Engineer: The surface this binder covers is mostly loops, with a short helical stretch, on a bacterial DUF4280 domain-containing protein.

The target sequence: MADAVVAMAQLQCTCGDAPTPLWVTSQMTVKIGNQYAATVMDHAPMANIKPFGTCKTLTASASGVPTPCVPATTSPWSPGSTSVVKIGNFNALLSTDKLACSVGGMISITQAGQSGTVDT

The starting minibinder, 67 residues long: SPSPAEMAAYYEAAARIFEALLERLPDKDYSKFDPKKYGTTAEERRATFRRMFERNRDFFRRLRDEQ

This is the structural model for those sequences.
Amino acid sequence: MADAVVAMAQLQCTCGDAPTPLWVTSQMTVKIGNQYAATVMDHAPMANIKPFGTCKTLTASASGVPTPCVPATTSPWSPGSTSVVKIGNFNALLSTDKLACSVGGMISITQAGQSGTVDT
Amino acid sequence: SPSPAEMAAYYEAAARIFEALLERLPDKDYSKFDPKKYGTTAEERRATFRRMFERNRDFFRRLRDEQ
């Protein structure tokens, strides 16, 4: 079962060395608990997706020089389940959804920030 | 919440990382590259990284300019 995701959810990138919190800007109407519900549109670098420490891929491309994460998150979150839940005009972000970084990493939600689930 | 100037500075710094990677890419050593493992040549792989770095540099420059 997929959980609904809220602001300050914990994210991790396969190429990063530190988790980062999710920031929500796509809508400011619906809260689950005391946090705004995230949507698949919460993917903009720095505004929504903060750096994941150093990036293994960029570091390798720099011949081993430690190189910071640059979350090149050009596209919205992709569905990780068959569930579709709407918040306004956008699909709600679910804990099974994935976000690609064009450097090559895959971003996942490791803690949804709340425990409510959505049915499929 | 970051100001427009702070966001522009972040996006400029991001673009500079990709520019630095582009400057180093001709010197990257592919002598141990295994074409069977990746289904491509070392030359094609270098070209793929070059295009990815150029695309991301340009993407972050656009975000900087939009602030």

Analyst: Every structure and change in binding here is predicted, not measured. Each step mutates the binder and is compared with the reference, the best design so far. Only improvements carry forward.

Engineer: Take tyrosine 11 to leucine with arginine 24 to tyrosine. Tyr11 rests on target Pro45 and hydrogen-bonds to its backbone, while Arg24 grazes target Ala62. Would binding suffer?

Analyst: Yes, predicted binding suffers. Leu11 only brushes target Met46, and Tyr24 finds no steady partner. Binder Lys37 gains a hydrogen bond to target Gly104, but binder Met7 leaves target Ala47. Losing the hold on Pro45 may be the cost, though neither mutation is isolated.

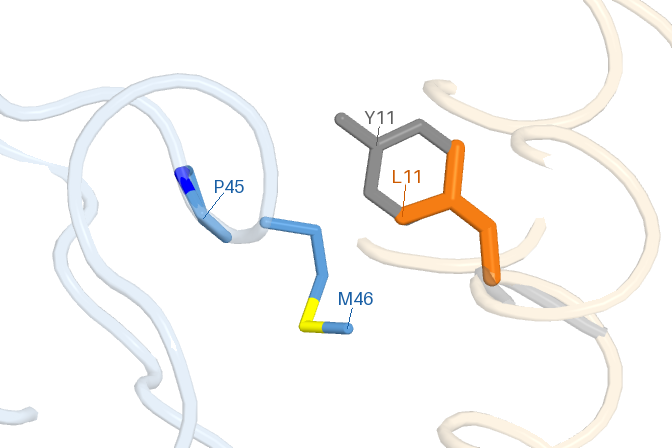
Tyrosine 11 to leucine near target Pro45 and Met46, with the old side chain gray, the new one orange and target residues blue. Each close-up shows one of several predicted models, with close polar atoms joined by dashes; the discussion ignores those that don't recur across predictions.

Engineer: Ala14 hardly reaches target Val70. Would you keep alanine 14 to phenylalanine or drop it?

Analyst: Keep it; modelled binding improves, and this becomes the reference. Phe14 lies against target Met46, Val70 and Pro71, so the ring probably fills a nonpolar space that a methyl group leaves open.

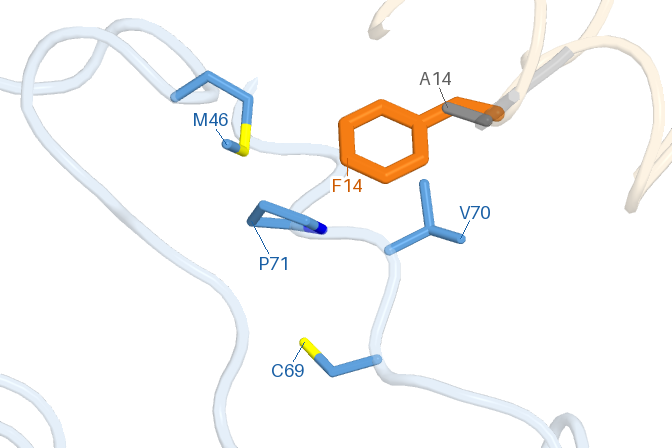
Alanine 14 to phenylalanine, with target Met46, Val70 and Pro71.

Engineer: Lys28, in the binder's loop, hydrogen-bonds to the backbone of target Ala60 and touches Ser61 and Ser63. With lysine 28 to valine, does the binder hold on any differently?

Analyst: Not really; the prediction is about the same, so the reference stays. Val28 merely skims the two serines, suggesting that the lysine's exposed hydrogen bond adds little.

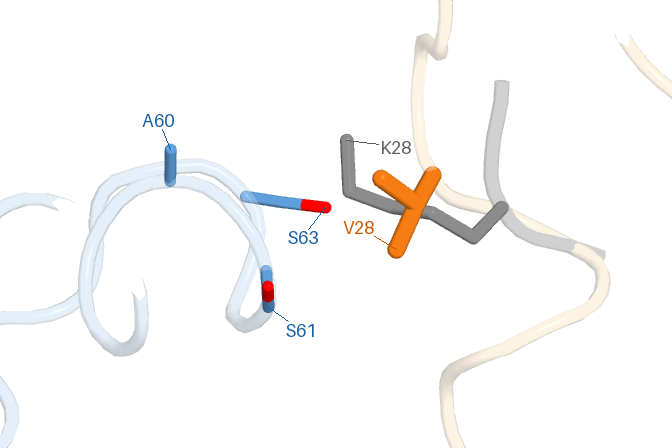
Lysine 28 to valine, with target Ala60, Ser61 and Ser63.

Engineer: Tyr10 sits on target Met46, and Phe18 on target Val70 and Val103. Does tyrosine 10 to phenylalanine with phenylalanine 18 to tyrosine weaken the interaction?

Analyst: Yes, the computed interaction is far weaker, with no reliable bound arrangement. Burying a hydroxyl beside two valines could be costly, but the hydroxyl removed at position 10 might matter too.

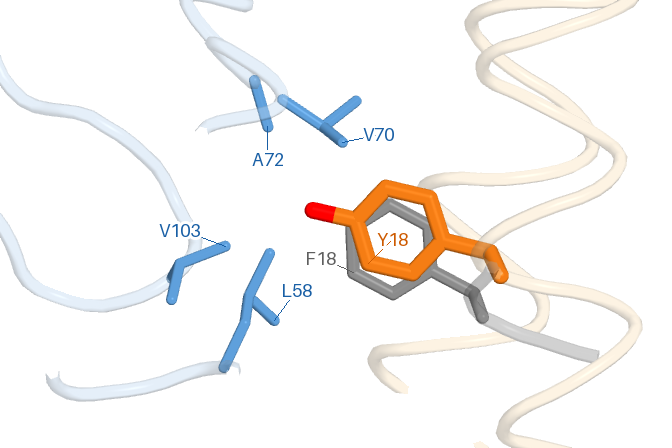
Phenylalanine 18 to tyrosine, with target Leu58, Val70, Ala72 and Val103.

Engineer: In the reference, Arg24 lies against target Ala62 and hydrogen-bonds to its backbone and to Ser63, while Lys28 bonds to target Ala60. Would binding suffer with arginine 24 to asparagine and lysine 28 to tyrosine?

Analyst: Yes, predicted binding suffers badly, and the binder's placement becomes uncertain. Asparagine may be too short to reach the arginine's partners, or tyrosine too bulky for this edge.

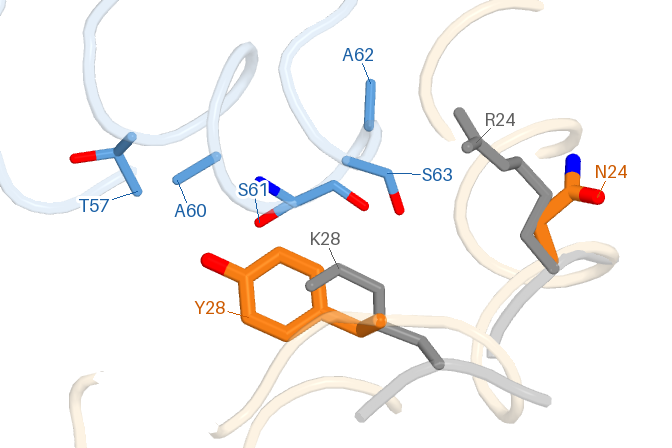
Arginine 24 to asparagine and lysine 28 to tyrosine, overlaid on the reference pose near target Ala60 through Ser63.

Engineer: Next, arginine 24 to asparagine comes with asparagine 56 to methionine. Arg24 holds target Ala62 and Ser63, and Asn56 hydrogen-bonds to target Ser102. Keep or drop?

Analyst: Drop it; expected binding falls sharply, and no convincing complex emerges. Methionine cannot replace that bond to serine. Both steps with Asn24 fare badly, which casts suspicion on it without isolating it.

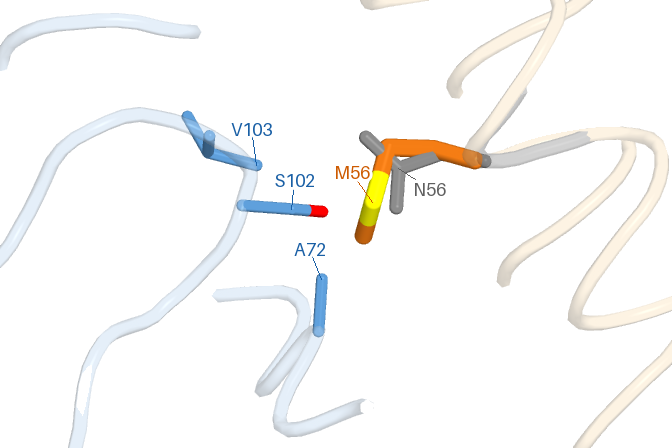
Asparagine 56 to methionine, overlaid on the reference pose near target Ala72, Ser102 and Val103.

Engineer: Leu21 leans on Ser61 and Ala62 in the target's helix. Does leucine 21 to methionine change the hold?

Analyst: Not really; modelled binding is much as before, and leucine stays. Met21 keeps both contacts and adds target Leu58, while binder Lys28 loses target Ser63. Either nonpolar chain seems to serve.

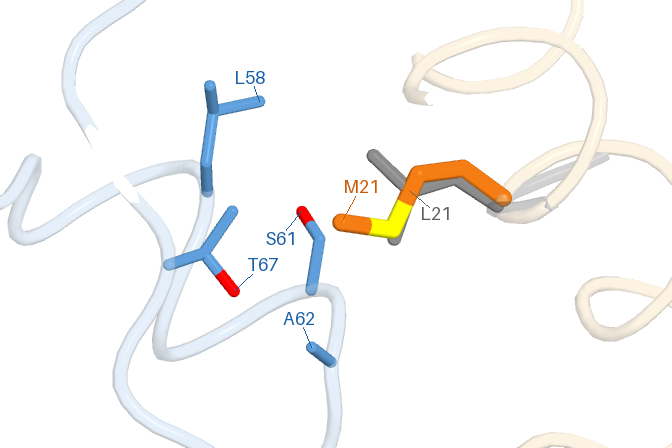
Leucine 21 to methionine, with target Leu58, Ser61 and Ala62.

Engineer: Phe53 now only grazes target Ser61. Does phenylalanine 53 to lysine weaken the interaction?

Analyst: Yes, greatly, in the prediction, which leaves the binder without a dependable position. So slight a contact doesn't explain that. The ring may support the binder's own core, where a charge would fit poorly.

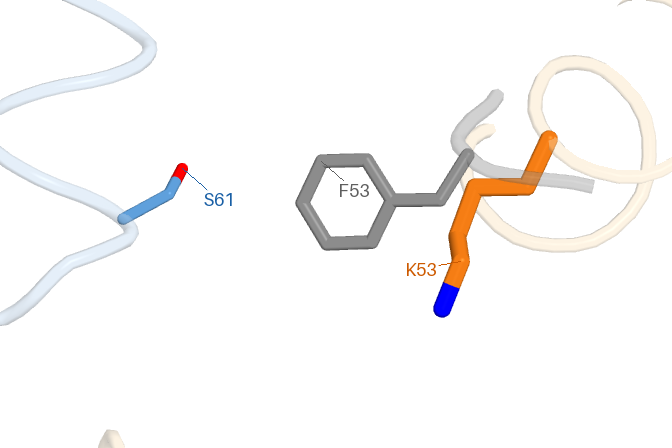
Phenylalanine 53 to lysine, overlaid on the reference pose near target Ser61.

Engineer: Ile17 contacts target Pro68 and Val70. Would binding suffer with isoleucine 17 to tryptophan?

Analyst: Yes, computed binding suffers severely, and no clear docking remains. The large indole probably lacks room against this target loop.

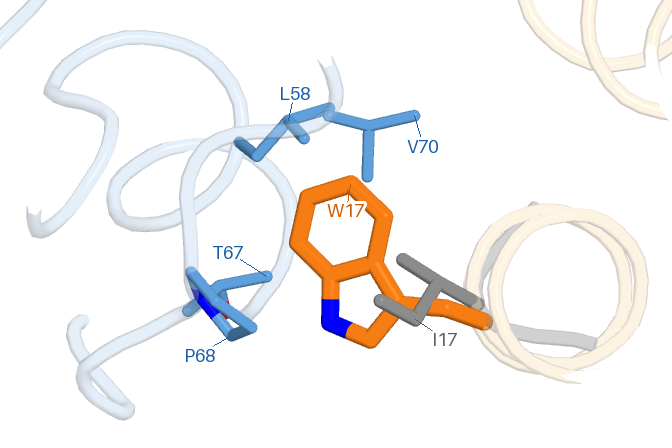
Isoleucine 17 to tryptophan, overlaid on the reference pose near target Leu58, Pro68 and Val70.

Engineer: Phe49 lightly brushes target Thr57 and Ser61. Would you keep phenylalanine 49 to aspartate?

Analyst: Drop it; predicted binding is far worse. Asp49 makes no lasting target contact. Binder Met52 loses target Val103 and binder Lys28 loses target Ser63, although binder Phe18 gains target Leu58. A charge here may disturb the packing that positions the binder's second helix.

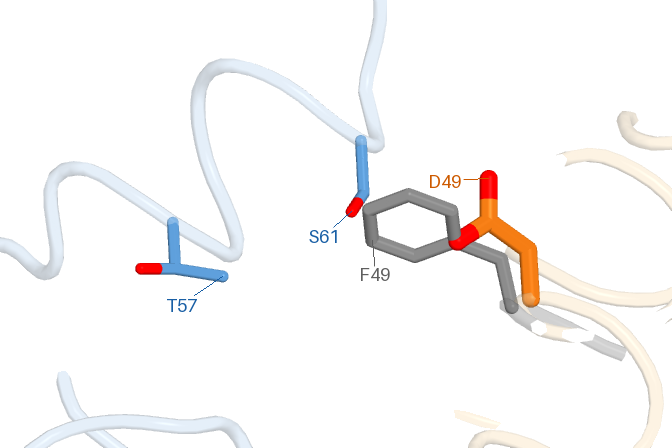
Phenylalanine 49 to aspartate, with target Thr57 and Ser61.

Engineer: Met7 rests on target Met46. If we swap in methionine 7 to tryptophan, does the binder hold differently?

Analyst: Yes, it is predicted to lose some hold. Trp7 touches both Met46 and Ala47 of the target, so the contacts don't explain the decline. Touching more need not mean fitting better.

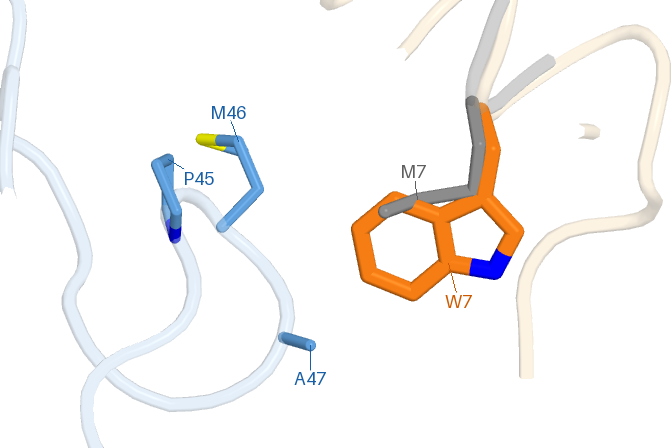
Methionine 7 to tryptophan, with target Pro45, Met46 and Ala47.

Engineer: Tyr10 meets target Met46, and Phe60 spans target Pro45, Val70 and Ala72. Does tyrosine 10 to isoleucine with phenylalanine 60 to leucine weaken the interaction?

Analyst: Yes, the modelled interaction weakens. Ile10 still meets Met46, but Leu60 retains only Val70. Its shorter reach is a plausible cause, though the pairing leaves that open.

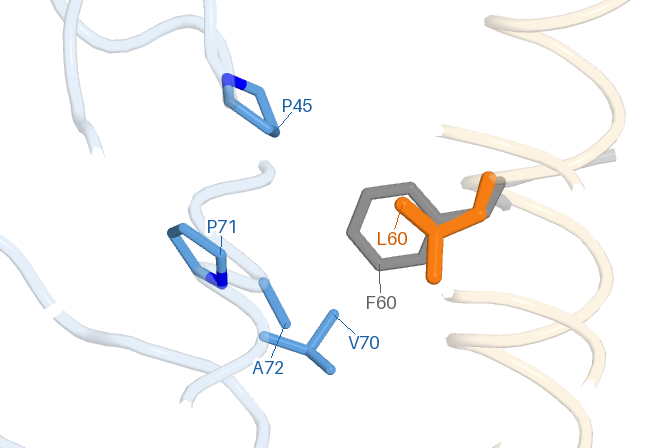
Phenylalanine 60 to leucine, with target Pro45, Val70 and Ala72.

Engineer: With Phe60 back on that same patch, would binding suffer from phenylalanine 60 to proline alone?

Analyst: Yes, expected binding drops steeply, with no trustworthy bound structure. Proline removes the aromatic surface and probably also distorts the second helix, since it lacks a backbone hydrogen-bond donor.

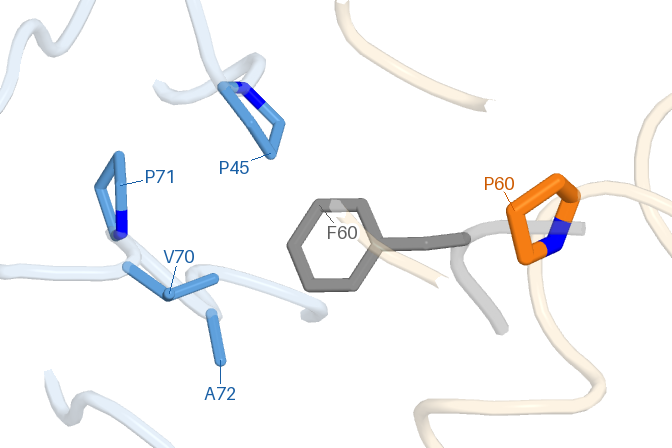
Phenylalanine 60 to proline, overlaid on the reference pose near target Pro45, Val70 and Ala72.

Engineer: Ile17 touches target Pro68 and Val70, while Lys28 bonds to target Ala60 and touches Ser61 and Ser63. Would you keep isoleucine 17 to threonine with lysine 28 to threonine?

Analyst: Keep it; predicted binding improves, and both join Phe14 in the reference. Thr17 retains Val70, and Thr28 sits against Ser61, hydrogen-bonding to its backbone. Binder Lys37 and Phe49 also gain contact with target Gly104 and Thr57, respectively. Smaller side chains may let the binder settle closer, but neither mutation can take the credit alone.

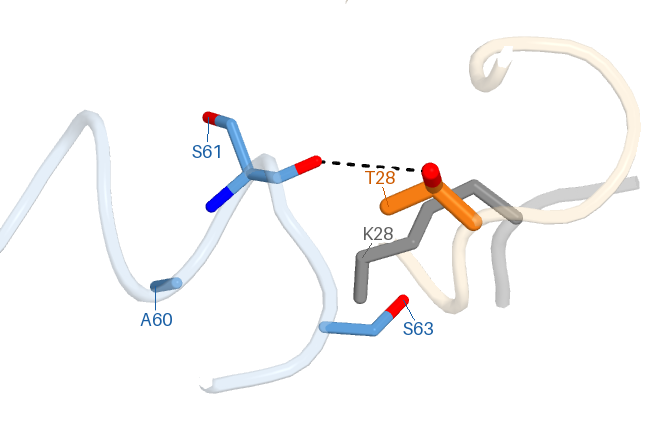
Lysine 28 to threonine, with target Ala60, Ser61 and Ser63.

Engineer: Phe14 still covers target Met46, Val70 and Pro71. Does phenylalanine 14 to isoleucine alter the hold?

Analyst: Yes, the computed hold is far weaker, and the binder cannot be placed with confidence. Alanine and isoleucine both trail phenylalanine, suggesting that this spot needs the ring's reach and flat shape as well as its nonpolar character.

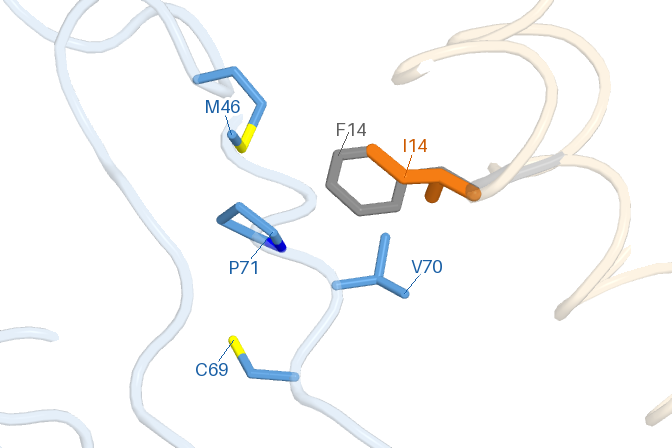
Phenylalanine 14 to isoleucine, overlaid on the reference pose near target Met46, Val70 and Pro71.

Engineer: Met7 now lies on target Met46 and Ala47, and Tyr10 shares Met46. Does methionine 7 to lysine with tyrosine 10 to leucine weaken the interaction?

Analyst: Yes, it is predicted to weaken greatly, leaving the bound geometry unclear. A charge and a smaller side chain may cover Met46 poorly, though their effects can't be separated.

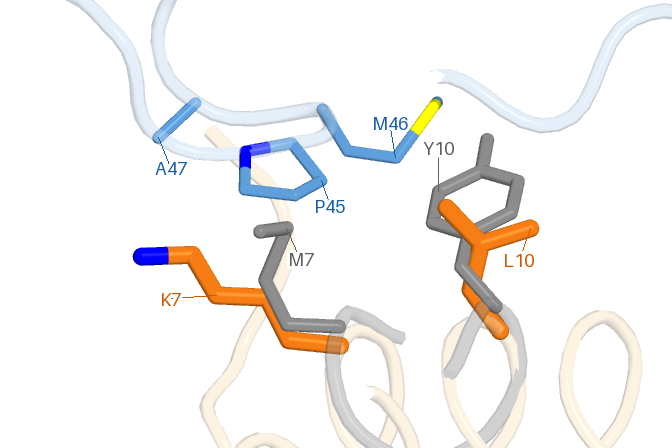
Methionine 7 to lysine and tyrosine 10 to leucine, overlaid on the reference pose near target Pro45, Met46 and Ala47.

Engineer: Which design comes out best?

Analyst: The one carrying alanine 14 to phenylalanine, isoleucine 17 to threonine and lysine 28 to threonine. Its predicted binding is far better than the starting design's, and its interface is modelled with confidence.

Its sequence: SPSPAEMAAYYEAFARTFEALLERLPDTDYSKFDPKKYGTTAEERRATFRRMFERNRDFFRRLRDEQ

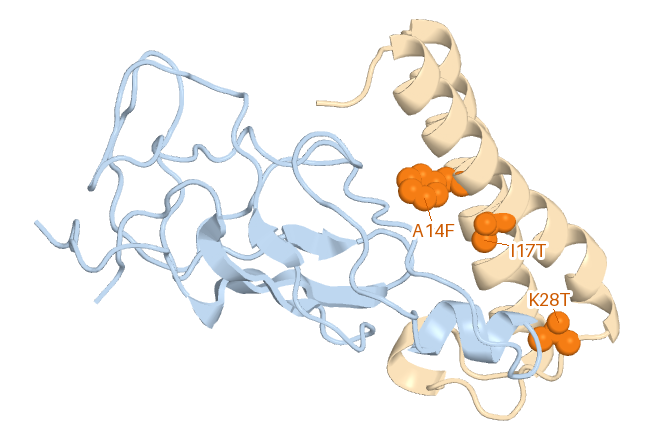
The final complex, with the target pale blue, the binder pale orange and side chains that differ from the start as orange spheres.

Engineer: What does this target want from a binder?

Analyst: The predictions favor well-fitted nonpolar cover over target Pro45, Met46, Val70 and Val103. Binder Phe14 has the clearest support, with Phe60 and, less directly, Phe18 completing an aromatic center. Binder Met7, Tyr10 and Tyr11 flank it, while Met52, Phe59 and Leu63 add contacts whose importance is untested.

At the rim, the favored design hydrogen-bonds to the target backbone through Tyr11, Arg24, Thr28 and Lys37, and to target Ser102 through Asn56. Binder position 17 suits a modest side chain, 21 accepts leucine or methionine, and 28 tolerates small branched residues.

The predictions disfavor tryptophan at 7 or 17, isoleucine at 14 and proline at 60. They also disfavor charges in place of binder Phe49 and Phe53, which touch little of the target but may hold the binder in shape.